The target was a bacterial glutathione S-transferase.

Target sequence: MKLNLYATPGACSLSCHIVLEWIGAPYKITYISGSERKESAFRKINPSGAVPVLEADDWVLTQNIAILNFLADSFPDTKLHGDSSAKSRAEVNRALAFASSDLHPAFKPLFGTTAYLDDETSIEKTKTNARTQLRHLFEIVDASLAGKDWITGARSIADPLLYAIARWTKNKGVDVNISDLSNLNRFMTNMDSDAGVQKAMQNEGLEKFHRPDAE

Starting minibinder: KSPEEKAELREEAIYKLRILAAEIFVIGGIGEIDGEDAEALLEEVKDMPEFQEFAAKFIENNQDQIEEYVEEN

Predicted complex (target, then binder):
């Protein structure tokens, strides 16, 4: 099966990039810049202009969670659905849904979705509320990681998605402090040390979450 | 394709990678925020020694994409 991932460095497409490294099957990556995602050529591939997009032979699949599940299902020996039982798959899908439907959207006011507002006071209130919500959501993640190395207890497709999104707390202007969330920081340290994560991060030009110089 | 055409395509691929490097360097890998003008980001940082070093490493790590661009275009 020929695999090509359309990705933007540091986007949530990093989750698919990590999973492809964990799978170890041959794949190609095609980087699309933020401006290229707005152009008609890319919009023919994905009308929403979003990454990730996966090409599998002649088939094009969009939506991050769908792609992650397709990869785990296509390479079952990698065991990225835990034990593949209905309960295990439900726990993995719950973690994926929390990341995509709660955690990711809570970042949007910090990533420019307030640009249509004219009032600086309203913009700053919206951003402050987003930071408060993000802190709360990360406290939930931290509690869920208590006593675990992986968000669902075993390595799964949920872990790279959580990692990719949690990295955004290090971006300038986000200003969400998670340095005291010990379970989450242990998880991020373990992901930083993972060989597949390191290969994907190096290829995308991204720094580890815990930079050696920042300690 | 002629050697001259390949050289032009290679330069195009390198330029695209420099734009991506600028996007990473300036906005810290927040790929979910659409850049307003990725070329403007490159113009902002192109002469910074820190960026030049970062971009060179990024291009070196992505040589396969340059070759694929040349083959596909």
């Amino acid at each position: 099966m020929k695999l090509n991932l359309y990705a933007t460095p540091g986007a949530c497409s990093l989750s698919c990039h990590i999973v492809l490294e964990w799978i170890g099957a041959p794949y190609k990556i095609t980087y699309i810049s933020g401006s290229e995602r707005k152009e008609s050529a890319f919009r023919k591939i994905n009308p929403s202009g979003a990454v990730p997009v996966l090409e599998a032979d002649d088939w094009v699949l969009t939506q991050n969670i769908a792609i992650l599940n397709f990869l785990a299902d296509s390479f079952p020996d990698t065991k990225l659905h835990g034990d593949s039982s209905a309960k295990s798959r439900a726990e993995v899908n719950r973690a994926l849904a929390f990341a995509s439907s709660d955690l990711h959207p809570a970042f949007k006011p910090l990533f420019g979705t307030t640009a249509y507002l004219d009032d600086e006071t309203s913009i700053e209130k919206t951003k402050t509320n987003a930071r408060t919500q993000l802190r709360h959501l990360f406290e939930i993640v931290d509690a869920s990681l208590a006593g675990k190395d992986w968000i669902t207890g075993a390595r799964s497709i949920a872990d790279p998605l959580l990692y990719a999104i949690a990295r955004w707390t290090k971006n300038k202007g986000v200003d969400v402090n998670i340095s005291d969330l010990s379970n989450l920081n242990r998880f991020m340290t373990n992901m930083d040390s993972d060989a597949g994560v390191q290969k994907a991060m190096q290829n995308e030009g991204l720094e580890k979450f815990h930079r050696p110089d920042a300690e | 394709k002629s050697p001259e055409e390949k050289a032009e395509l290679r330069e195009e691929a390198i330029y695209k990678l420099r734009i991506l490097a600028a996007e990473i360097f300036v906005i810290g890998g927040i790929g979910e925020i659409d850049g307003e003008d990725a070329e403007a980001l490159l113009e902002e940082v192109k002469d910074m020694p820190e960026f030049q070093e970062f971009a060179a490493k990024f291009i070196e790590n992505n040589q396969d994409q340059i070759e694929e661009y040349v083959e596909e275009n």

All structures and binding effects described here were computed, and only experiments could confirm them.

The first design swapped G to T at position 29, in a binder loop where the glycine only grazed the target's P9, G10, A11 and L206. Predicted affinity decreased, so the starting binder remained the reference, the best design so far. The new complex could not be modelled reliably. Glycine allows close approaches and unusual backbone angles, and a branched threonine may have suited neither.

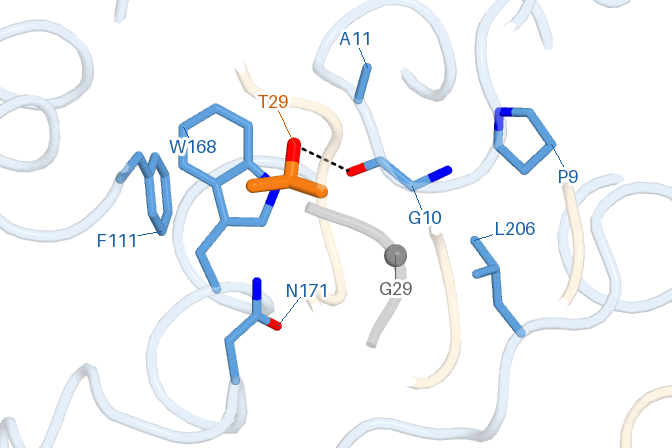
G to T at position 29 near the target's P9, G10 and A11, with the old side chain gray, the new one orange and target residues blue. In every panel, a dashed line is a polar contact in that particular model; the text counts only contacts that most of the models share.

The next design combined G to W at position 29, the same loop site, with A to Q at position 38, where the alanine in the binder's second helix brushed the target's S35. It ranked worse and was dropped. Again, the binder's placement was uncertain. Tryptophan may have crowded the loop, but the two swaps could not be judged separately.

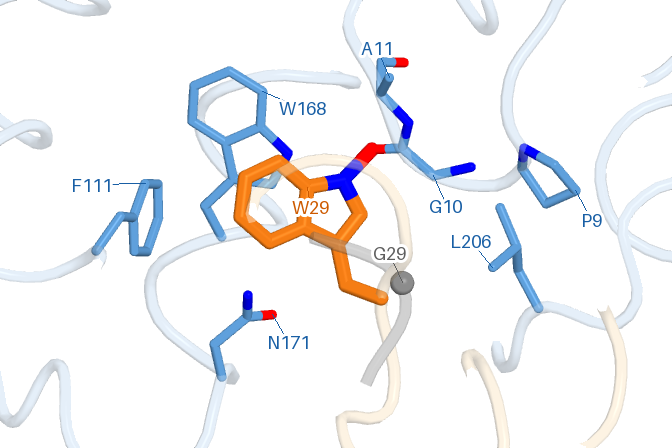
G to W at position 29, with the target's P9, G10, A11 and W168.

Another design made only the swap of A to S at position 38, at that light contact with the target's S35. Predicted affinity increased greatly, and this became the reference. The binder's S38 formed hydrogen bonds with the target's S35, involving the backbone and side chain of each, and the binder's E68 gained a salt bridge to the target's K28. A small hydroxyl probably turned a passing contact into a well-fitted polar one.

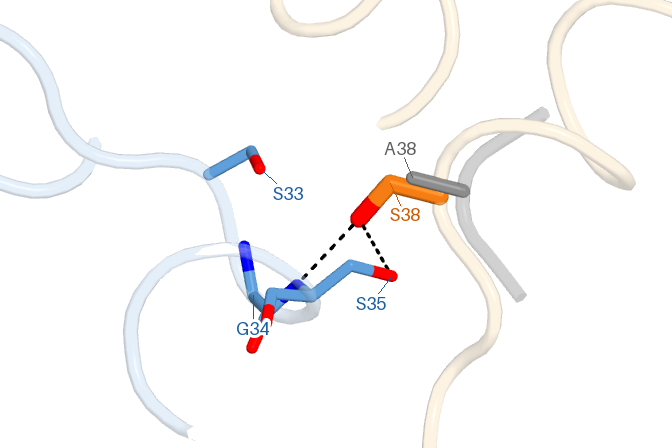
A to S at position 38, beside the target's S33, G34 and S35.

Next came E to Y at position 72, in the third helix, where the glutamate formed a salt bridge with the target's K28. The ranking hardly moved, and the reference stood. The tyrosine found no lasting contact, suggesting that this salt bridge contributed little.

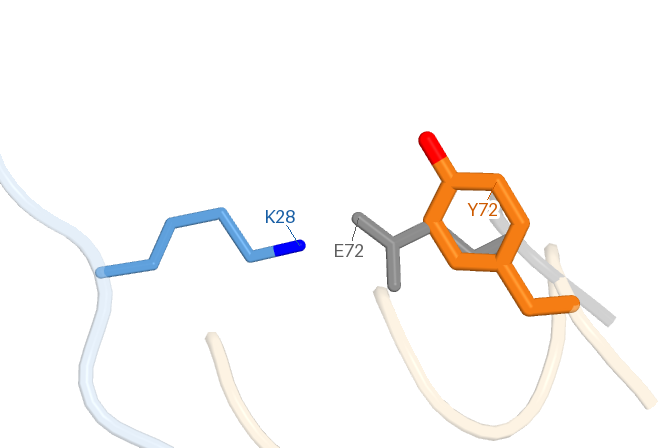
E to Y at position 72, with the target's K28.

The following design paired K to R at position 16, in the first helix, with E to N at position 68, in the third. The lysine had a salt bridge to the target's E36, while the glutamate lay against the target's K28 and paired with its charge. The modelled interaction got stronger, and both swaps entered the reference. Arginine kept the bridge and added a hydrogen bond to the backbone of the target's Y31; asparagine still touched K28, without a bridge. Arginine's broad charged group can serve several partners at once, a plausible explanation, although neither swap was tested alone.

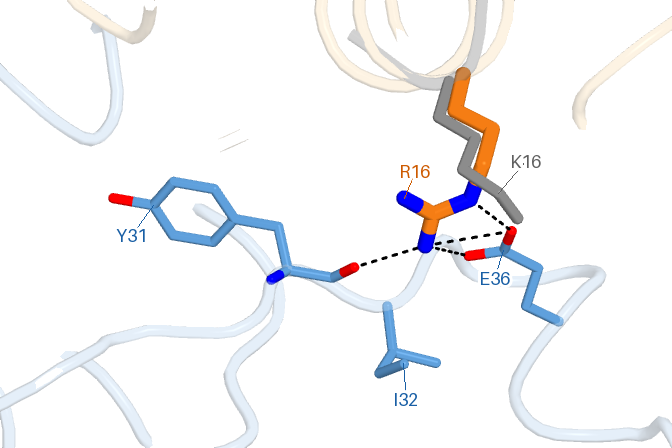
K to R at position 16, with the target's Y31, I32 and E36.

Then I to Y at position 30 was tried with N to K at position 62. The loop isoleucine rested on the target's F111 and N171, and the third-helix asparagine hydrogen-bonded to the backbone of the target's N203. Predicted affinity stayed about level, and neither swap was kept. The tyrosine lay against the target's R167, K170 and N171 but left F111, while the loop backbone gained hydrogen bonds to N171 and R167. The lysine preserved the bond to N203. Gains and losses may have cancelled.

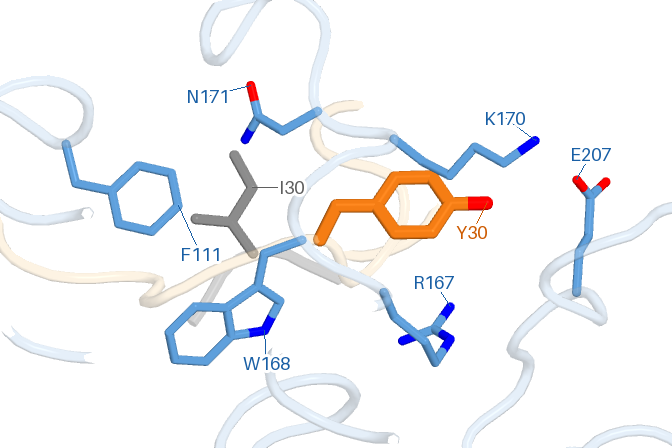
I to Y at position 30, among the target's F111, R167, K170 and N171.

In the first helix, L to I at position 20 replaced a leucine nestled against the target's P9, Y31 and S33. This design ranked about the same, leaving the reference in place. Isoleucine touched the same residues, and the binder's F58 picked up contact with the target's Y31. The patch apparently accepted either hydrophobic shape.

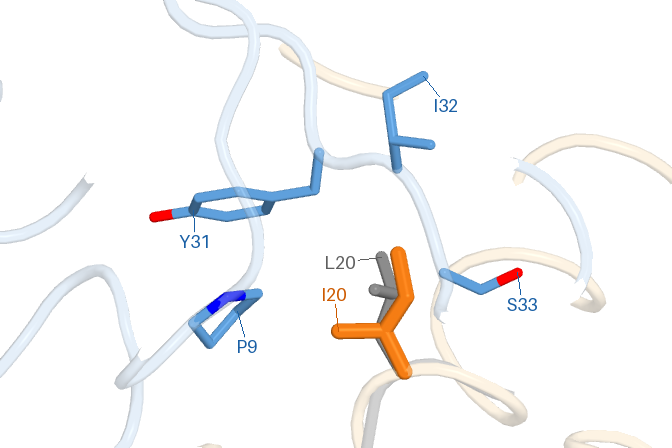
L to I at position 20, with the target's P9, Y31, I32 and S33.

A neighbouring swap, I to V at position 19, shortened a side chain that only skimmed the target's S33. The modelled interaction was essentially unchanged, and the swap was set aside. Valine remained just as peripheral. Hydrogen bonds appeared from the binder's D34 and E39 to the target's F111 and S35, respectively, without evident benefit.

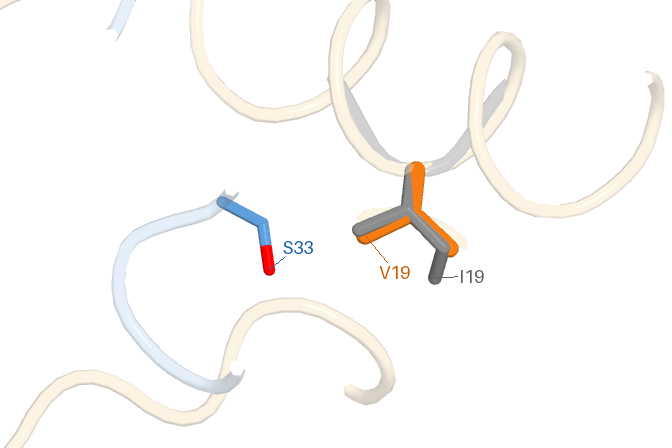
I to V at position 19, near the target's S33.

The next design joined I to K at position 24 with E to Y at position 72. The first-helix isoleucine sat against the target's P9, and the glutamate bridged to the target's K28. This was expected to be a much weaker binder and was discarded. Lysine touched the target's L206 instead of P9, and tyrosine hydrogen-bonded to K28. The binder's F54 lost contact with the target's G205, though its E32 gained contact with the target's F111. Because the tyrosine swap had earlier been neutral, the likely cause was putting a charge where a hydrophobic side chain had covered the proline.

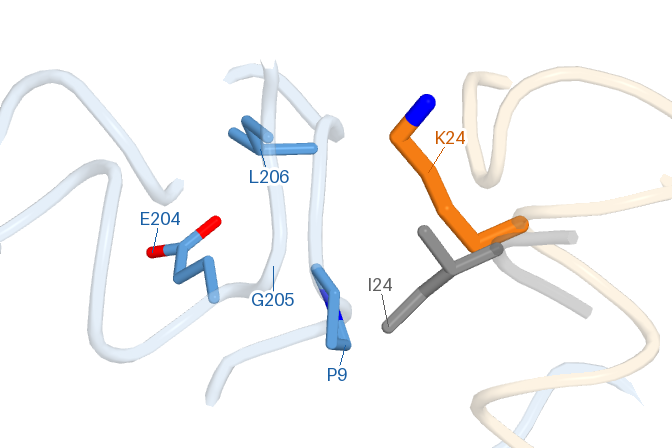
I to K at position 24, with the target's P9, G205 and L206.

With E to D at position 72, the acid that paired with the target's K28 was shortened. Predicted affinity held roughly steady, so the reference kept its glutamate. Aspartate made no persistent contact, further evidence that this bridge was dispensable.

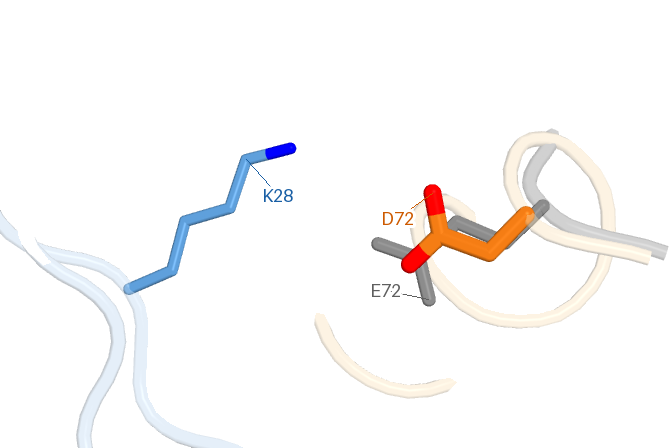
E to D at position 72, with the target's K28.

Also in the third helix, F to M at position 58 replaced a ring lying against the target's E204 and G205. The design was predicted to bind far more weakly, and phenylalanine stayed. Methionine made only glancing contact with the target's P9 and E204. Its flexible chain probably could not supply the broad, flat surface of the ring.

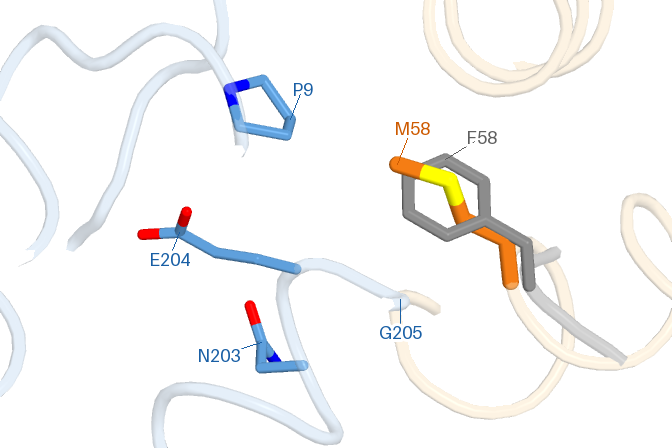
F to M at position 58, near the target's P9, E204 and G205.

One helical turn away, F to Y at position 54 added a hydroxyl to a ring that rested on the target's G205. The design ranked alongside the reference and did not replace it. Tyrosine hydrogen-bonded to the backbone of G205, perhaps an even trade for the earlier packing.

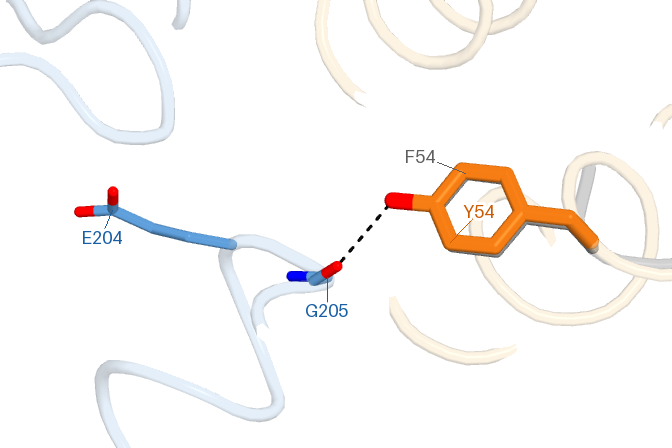
F to Y at position 54, with the target's E204 and G205.

Two loop swaps followed, G to Q at position 29 and D to V at position 37. The glycine lightly touched the target's P9, G10 and A11, as the aspartate did the target's S35. Predicted affinity decreased sharply, and both were dropped. Glutamine pressed against the target's G10 and W168, valine had no stable partner, and the binder's S38 lost part of its hydrogen bonding to S35. That disruption may explain the result, and either swap could have caused it.

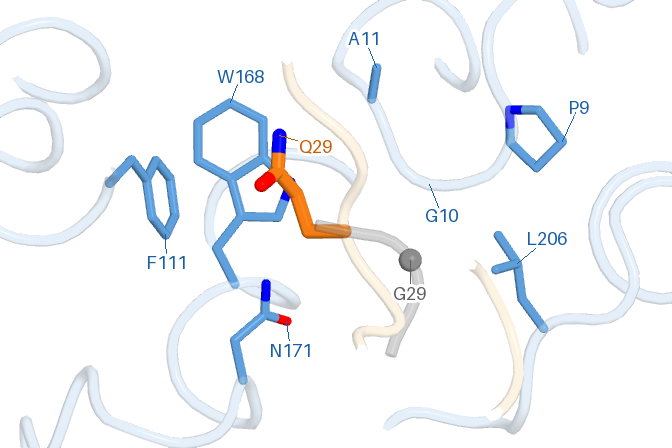
G to Q at position 29, with the target's P9, G10, A11 and W168.

Another design combined R to E at position 16 with F to Y at position 54. The arginine engaged the target's E36 and Y31, and the phenylalanine lay on the target's G205. The modelled interaction got weaker, so the reference was retained. Glutamate lost the arginine's bonds and placed a negative charge beside E36, while tyrosine again bonded to the G205 backbone. Since the tyrosine alone had changed little, replacing attraction with repulsion at position 16 was the probable cause.

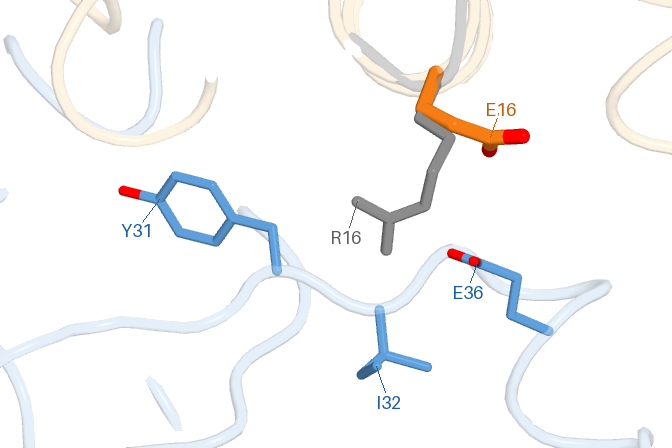
R to E at position 16, with the target's Y31, I32 and E36.

The swap of L to I at position 20 then returned, alongside I to L at position 27, both in the first helix. The old leucine contacted the target's P9, Y31 and S33, while the old isoleucine scarcely reached the target's N171. This design was predicted to bind more tightly and became the reference. The binder's I20 added contact with the target's I32, and the backbones of its L27, G29 and I30 hydrogen-bonded to the target's N171, R167 and A11, respectively. The binder's E32 also settled against A11. As the position 20 swap had been neutral alone, L27 probably helped seat the loop, by itself or together with I20.

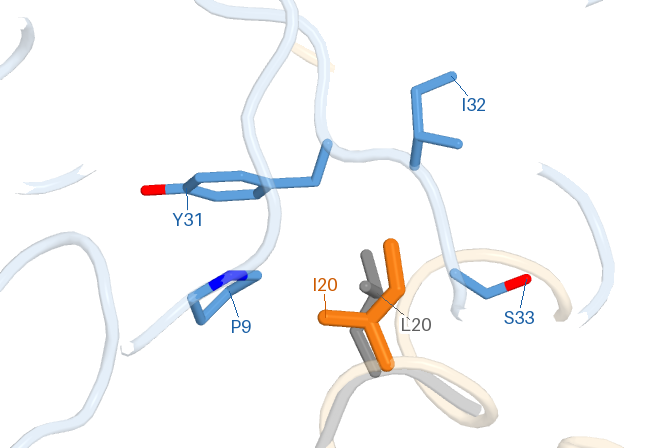
L to I at position 20, against the target's P9, Y31, I32 and S33.

That design was the best overall, ranking far better than the start, with a confidently modelled interface. It carried R16, I20, L27, S38 and N68.

Final sequence: KSPEEKAELREEAIYRLRIIAAEIFVLGGIGEIDGEDSEALLEEVKDMPEFQEFAAKFIENNQDQIENYVEEN

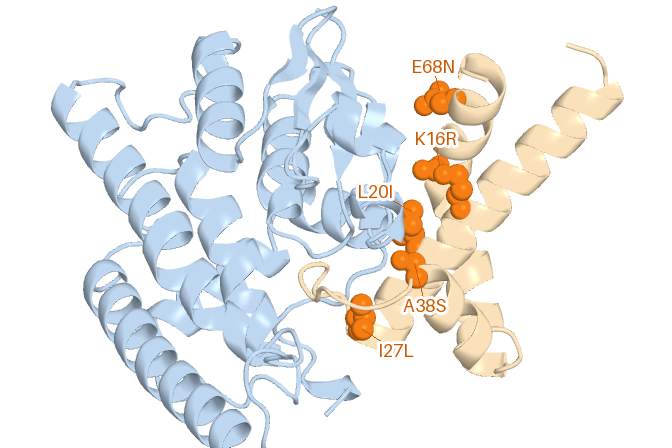
The whole final complex, with the target pale blue, the binder pale orange and side chains that differ from the start as orange spheres.

Against this target, the predictions most clearly favored a small hydrogen-bonding serine at binder position 38, facing the target's S35. They also favored a positive residue at 16 beside the target's E36, hydrophobic side chains at 20 and 24 over the target's P9, and an aromatic ring at 58 against the target's E204. Leucine at 27 and glycine at 29 accompanied a loop whose backbone bonded to the target. Position 54 accepted either phenylalanine or tyrosine, and salt bridges to the target's K28 appeared optional. The changes to avoid, by these predictions, were an acid at 16, a lysine at 24, loss of the ring at 58 and probably any side chain at 29, since every design that replaced that glycine ranked worse.